Q: A phenylalanine forms the very end of the target's chain, a greasy ring beside the terminal carboxylate. The target is a MazF family toxin from a toxin-antitoxin system in Bacilli, and the binder is a helical minibinder of 80 residues.

Target sequence: MAYQPRQKDIVWINFNPSKGHEIQKRRPALIVSSDDYNHATHFVIVCPITNTKRKLKTHLRLKGYQTTGQVMTQQMYSLDVTEAGGREIQYIERMSKKDFHLIKQLIQYNFDF

Starting binder: GEKEVRKQARKAVKLAAKLIRKRPKVAKDPHMVQAVGQVVLYEYLKKNPMGTPEEIKLFVRLFLKGFEKAAKEILKEANQ

In silico complex, binder last:
């Protein structure tokens, strides 16, 4: 059964698996787009997770998760999650509702929409 | 139809470009430029529903392609 990406999922993303060169980078990321958006578009919007030591107002440090690092809420990417889109997304774990509420607040702060 | 979807995608790209250019600190930062584009894509679809799933997918692909081109131009201008 194929994985169905959901908001709040922390996932591995394999960039450019079809390039054919030795460039394959696997990075953890948080899905921030709503389930309705993901279903309607067959894309997800993600924020990358990185092991930077900088403490920025826009980052949320993961505590108590299998995944280590900080969610960088000022960075966002759209990823095609259809089988034909060619991106490999693998589920790791799910962020708690409490922490995701903080993520939403940071995103609102970043863009004031 | 496809013609309307293309028109909407061009409008959304122009909107994202306008918002980025108003904010010089954003326009200089490749990550912030990309992030504003994703927010505009997300919000534009919410406010401007397309008629079919195929039209939604076409819009997203057209937006992402068009925005990639606009983003490169913006970053070049801002970092001269």
């Amino acid at each position: 059964m194929a994985y169905q990406p959901r908001q709040k999922d922390i996932v591995w993303i394999n960039f450019n698996p079809s390039k054919g060169h030795e460039i394959q980078k696997r990075r953890p990321a948080l899905i921030v787009s709503s389930d309705d958006y993901n279903h309607a578009t067959h894309f997800v919007i993600v924020c990358p997770i990185t092991n930077t030591k900088r403490k920025l107002k826009t980052h949320l440090r993961l505590k108590g998760y299998q995944t280590t690092g900080q969610v960088m809420t000022q960075q966002m990417y759209s990823l095609d999650v259809t089988e034909a889109g060619g991106r490999e997304i693998q589920y790791i774990e799910r962020m708690s509702k409490k922490d995701f509420h903080l993520i939403k607040q940071l995103i609102q702060y970043n863009f004031d929409f | 139809g496809e013609k309307e979807v293309r028109k909407q995608a061009r409008k959304a790209v122009k909107l994202a470009a306008k918002l980025i250019r108003k904010r010089p600190k954003v326009a200089k930062d490749p990550h912030m430029v990309q992030a504003v584009g994703q927010v505009v894509l997300y919000e534009y679809l919410k406010k401007n529903p397309m008629g079919t799933p195929e039209e939604i997918k076409l819009f997203v692909r057209l937006f992402l392609k068009g925005f990639e081109k606009a983003a490169k131009e913006i970053l070049k201008e801002a970092n001269q």

What kind of evidence is there for comparing candidates?

A: Every gain, loss and tie here is computed rather than measured, as is every structure. Each candidate mutates the baseline, the best binder so far, and is compared with it.

Q: I'm thinking about V39I for the binder. Is it worth it?

A: Probably, yes. A gain in binding is predicted. This helix 3 position rests against the target's M76, F111 and F113. Isoleucine keeps those contacts, and its extra carbon plausibly fills the hydrophobic patch better. The binder's V36 now reaches target F113 too. V39I joins the baseline.

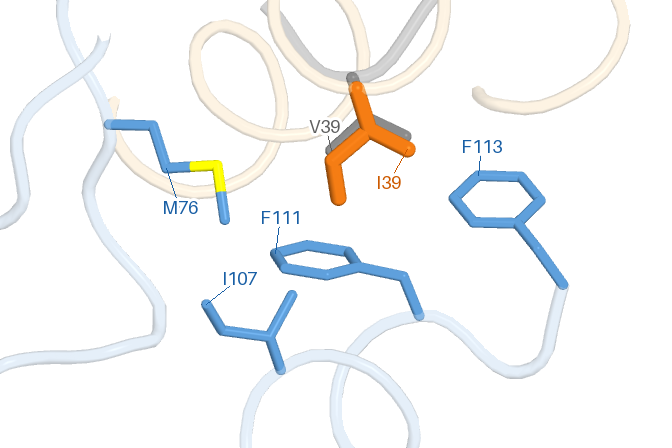
V39I, with the old side chain in gray, the new one in orange, and target M76, I107, F111 and F113 in blue. These views use one predicted model apiece and draw its polar contacts as dashes; a bond that most other predictions lack is treated as absent in the text.

Q: Tag H31D + I39M as better, worse or tie.

A: Worse, by a large predicted margin. In the baseline, H31 on helix 3 hydrogen-bonds to target Q75 and Y77, while I39 occupies the hydrophobic patch. The candidate cannot be placed reliably on the target, so the new charge, the longer methionine or both could be responsible.

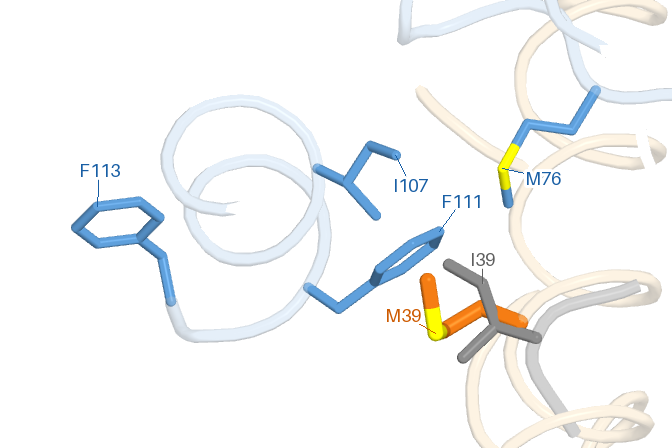
I39M beside target M76, I107, F111 and F113.

Q: With K57G, does the binder become less sticky toward the target?

A: Yes, it is predicted to be less sticky. K57 on helix 4 lies against target H42, whereas glycine makes no lasting contact. The hydrogen bond from binder H31 to target Q75 also disappears. Glycine may loosen the helix as well.

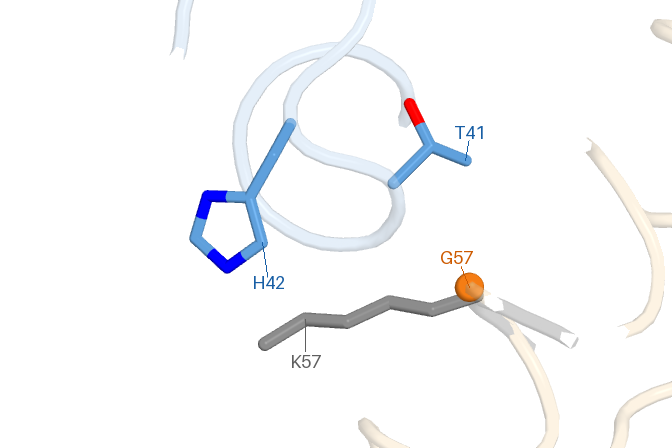
K57G near target T41 and H42.

Q: Would Q34Y be worth making?

A: Probably not; binding is predicted to fall sharply. Q34 on helix 3 leans on target Y77, and with tyrosine there, no dependable bound arrangement emerges. The ring may be too bulky for this spot.

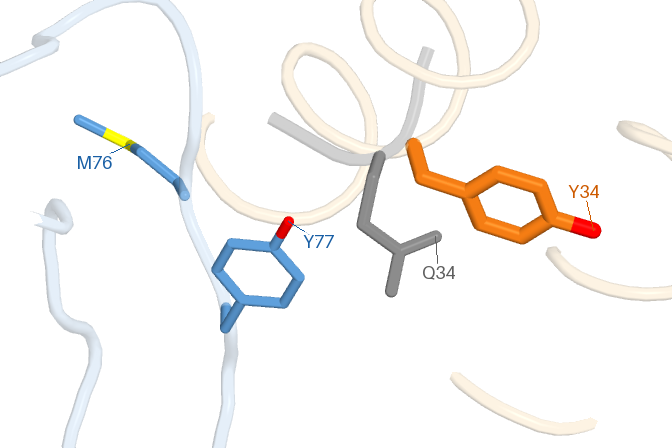
Q34Y next to target M76 and Y77.

Q: Better, worse or tie for Q38V?

A: Worse, as modelled. Q38 on helix 3 touches target I45, M76 and Y77 and hydrogen-bonds to both the backbone and side chain of S78. Valine keeps the packing but cannot form those bonds, which suggests the polar tip matters. Elsewhere, binder H31 and Y42 lose hydrogen bonds to target Q75 and S34, and binder L64 loses touch with S78.

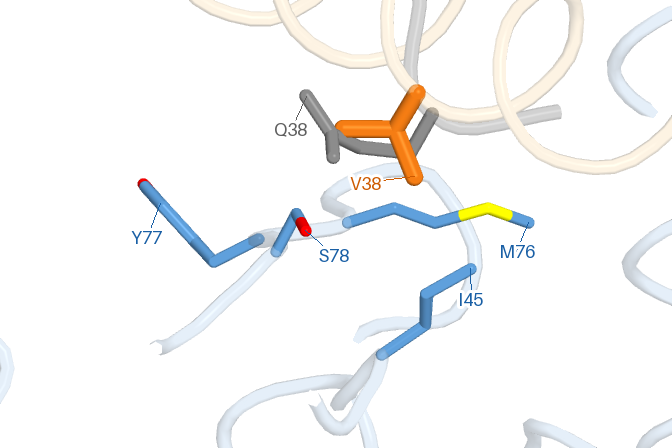
Q38V among target I45, M76, Y77 and S78.

Q: Does Y42R + I56V make the binder less sticky?

A: Yes, far less sticky in the prediction. Y42 on helix 3 nestles against target S33, Y37 and I45 and hydrogen-bonds to S34, while I56 on helix 4 covers target A40 and T41. The new contacts are too uncertain to describe. Burying arginine's charge could be costly, but this pair doesn't separate the two mutations.

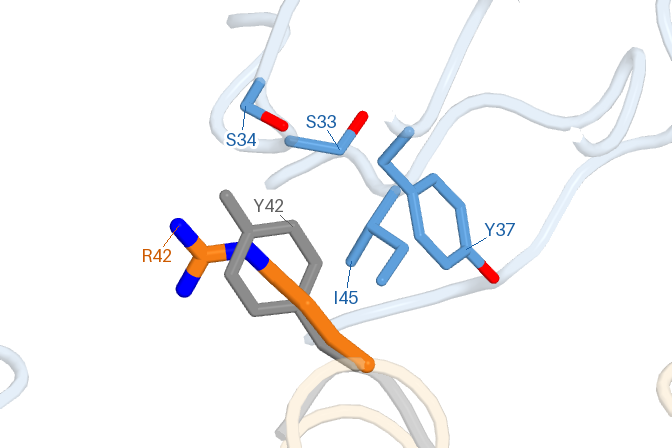
Y42R with target S33, S34, Y37 and I45.

Q: I'm considering Q38Y + I39W. Is that worthwhile?

A: Probably not; a large drop in binding is predicted. The baseline's Q38 and I39 sit side by side, both touching target M76, with Q38 also bonded to target S78. The candidate has no convincing fit, perhaps because one or both aromatic rings crowd the center of the interface.

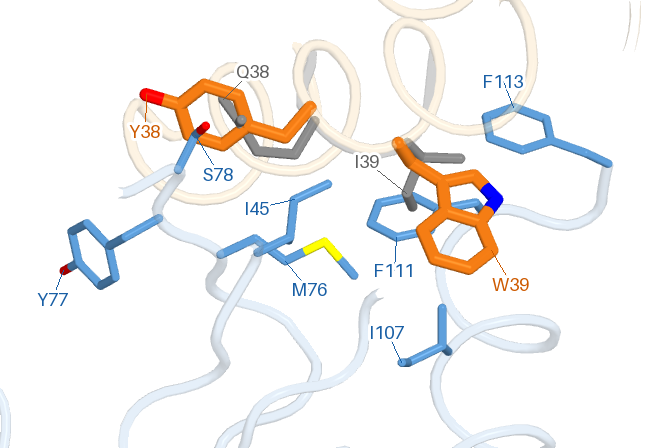
Q38Y + I39W with target I45, M76, Y77, S78, I107, F111 and F113.

Q: Which tag fits Q38K: better, worse or tie?

A: Worse, and the computed loss is large. Glutamine's packing and bonds to target S78 give way to a complex with no reliable geometry. Lysine cannot accept a hydrogen bond as an amide can, and its charge is probably unwelcome beside target I45 and M76.

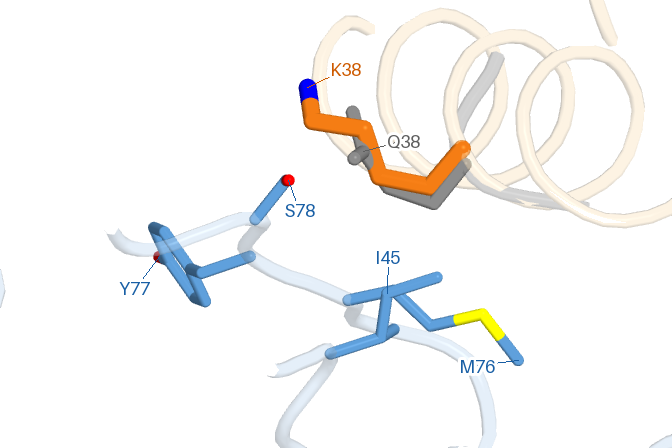
Q38K facing target I45, M76, Y77 and S78.

Q: Is the binder less sticky with Y42F?

A: Yes, it is expected to be much less sticky. Phenylalanine lacks only the hydroxyl through which Y42 bonds to the backbone and side chain of target S34, yet the binder's placement becomes uncertain. That points to the hydroxyl as an anchor.

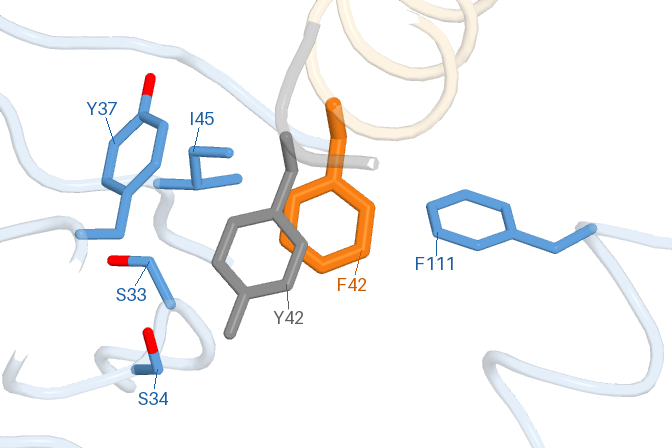
Y42F with target S33, S34, Y37, I45 and F111.

Q: And is Y42L worth it?

A: Probably not; predicted binding falls steeply, again without a trustworthy bound structure. Leucine offers neither tyrosine's ring against target Y37 and I45 nor its bonds to S34. Hydrophobicity alone appears insufficient here.

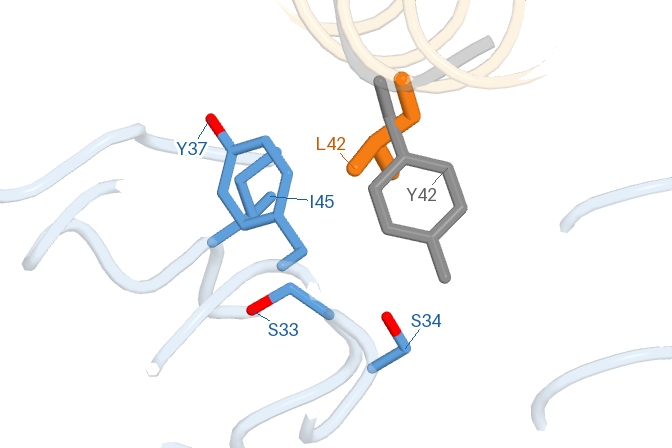
Y42L beside target S33, S34, Y37 and I45.

Q: How would you tag L19F?

A: A predicted tie. L19 on helix 1 touches target F113, but phenylalanine finds no steady partner. Binder V36 also loses target F113, and binder H31 loses its bond to target Q75. The contacts don't explain why this costs so little. The baseline keeps L19.

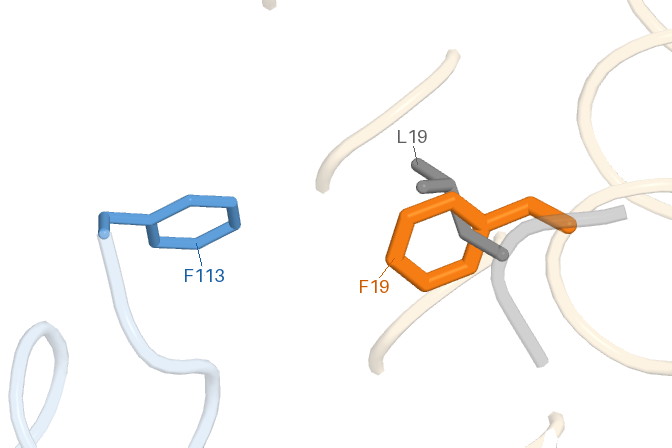
L19F near target F113.

Q: With H31N + L45Y, does the binder lose stickiness?

A: No, it is predicted to become much stickier. The mutations lie toward opposite ends of helix 3. N31 still touches target Q75 but gives up histidine's hydrogen bonds to Q75 and Y77. L45 only grazes target Y37 and T41, whereas Y45 settles against both. That added packing is a plausible cause, though neither mutation is assessed alone. Both enter the baseline alongside V39I.

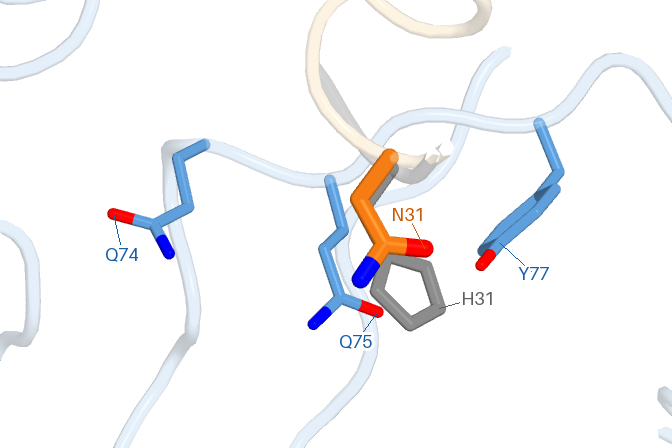
H31N with target Q74, Q75 and Y77.

Q: What about V36G? Is it worth making?

A: Probably, yes; binding is predicted to improve. V36 on helix 3 presses on target F111 and F113, which glycine hardly reaches. However, R23 in a binder loop gains hydrogen bonds to the backbone of target F111 and D112, and V26 on helix 2 meets F111. Removing the side chain may let the target's tail settle closer. V36G is carried forward.

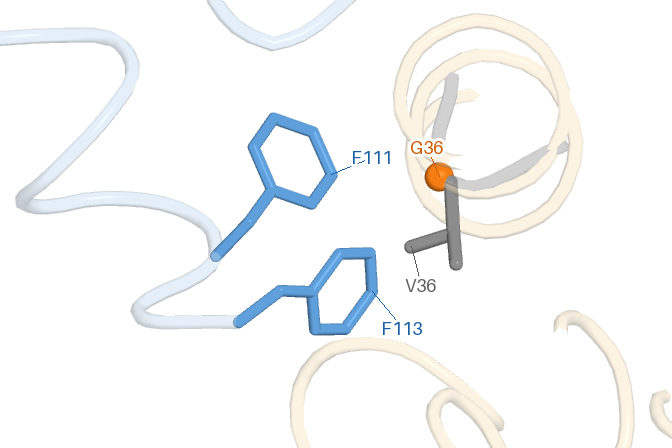
V36G beside target F111 and F113.

Q: Give V60D a tag: better, worse or tie.

A: Far worse, by prediction. V60 on helix 4 sits on target T41 and F43, and aspartate keeps only F43. Binder Q38 loses its bond to target S78, binder R61 its salt bridge to D80, and binder L64 its contact with F43, although binder I20 picks up F113. A carboxylate is probably costly to strip of water on this largely nonpolar surface.

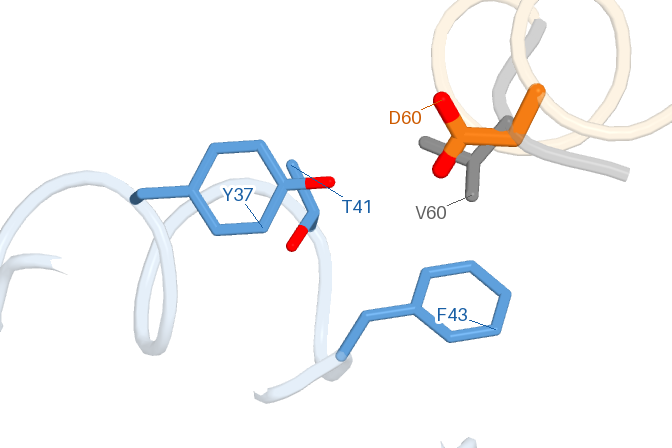
V60D against target Y37, T41 and F43.

Q: Does R23K + R61W leave the binder less sticky?

A: No, it is modelled as about equally sticky. K23 keeps the loop's salt bridge to target D112 and trades arginine's backbone bonds for packing along F111, D112 and F113. W61 on helix 4 drops the salt bridge to target D80 and finds no stable contact. Either those lost bonds matter little or the effects offset each other. The baseline stays.

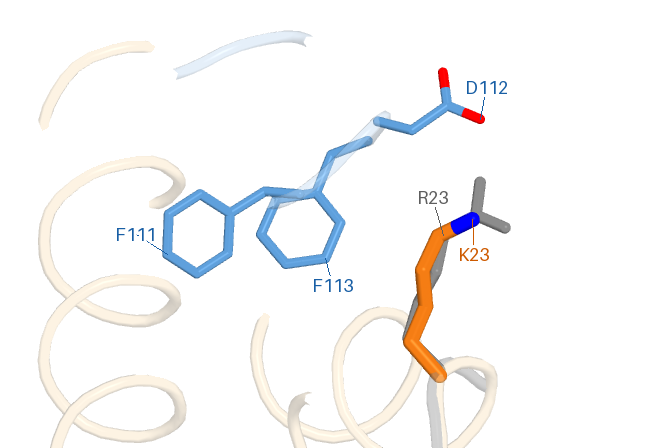
R23K alongside target F111, D112 and F113.

Q: Is Q38S + I56E worth a place in the binder?

A: Probably not; binding is predicted to fall. S38 still hydrogen-bonds to target S78 but loses glutamine's packing on I45, M76 and Y77, though binder Q34 gains contact with Y77. E56 merely brushes target A40 and T41, where I56 rests on T41. Lost packing at either position could account for the decline.

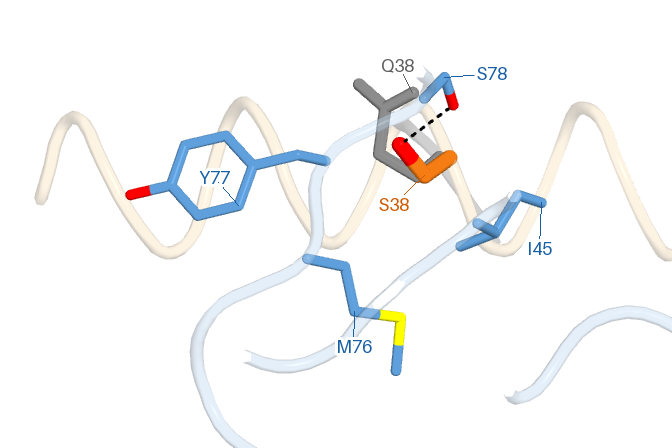
Q38S among target I45, M76, Y77 and S78.

Q: Which design comes out best overall?

A: The one carrying H31N + V36G + V39I + L45Y, predicted to bind far better than the start, with a confidently modelled interface.

Its sequence: GEKEVRKQARKAVKLAAKLIRKRPKVAKDPNMVQAGGQIVLYEYYKKNPMGTPEEIKLFVRLFLKGFEKAAKEILKEANQ

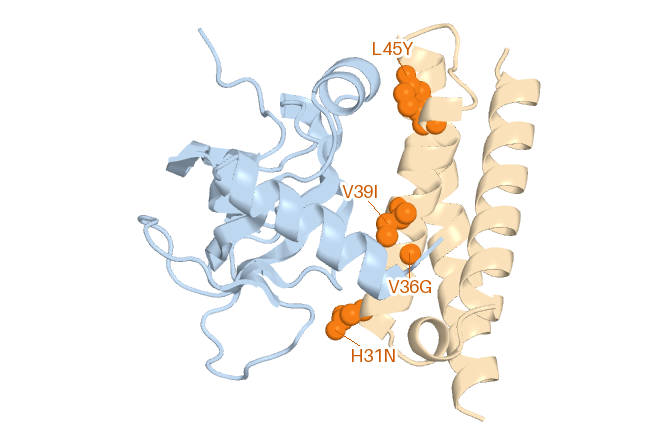
The whole final complex, with the target in pale blue, the binder in pale orange and the side chains that differ from the start as orange spheres.

Q: What does this target want from a binder?

A: The predictions favor an interface carried by helix 3. Glutamine at 38 combines packing with a hydrogen bond to target S78, isoleucine at 39 fits against target M76, F111 and F113, and tyrosine at 42 offers its hydroxyl to target S34. Tyrosine at 45, lying on target Y37 and T41, is favored jointly with asparagine at 31. Glycine at 36 seems to leave room for the target's tail to meet binder R23 and V26.

On helix 4, they favor nonpolar V60 over target T41 and F43, flanked by binder I56 and L64, and lysine over glycine at 57. Binder positions 19, 23 and 61 look more tolerant. The changes to avoid are lysine or valine at 38, aspartate at 60, a bulky ring at 34, and loss of the tyrosine hydroxyl at 42.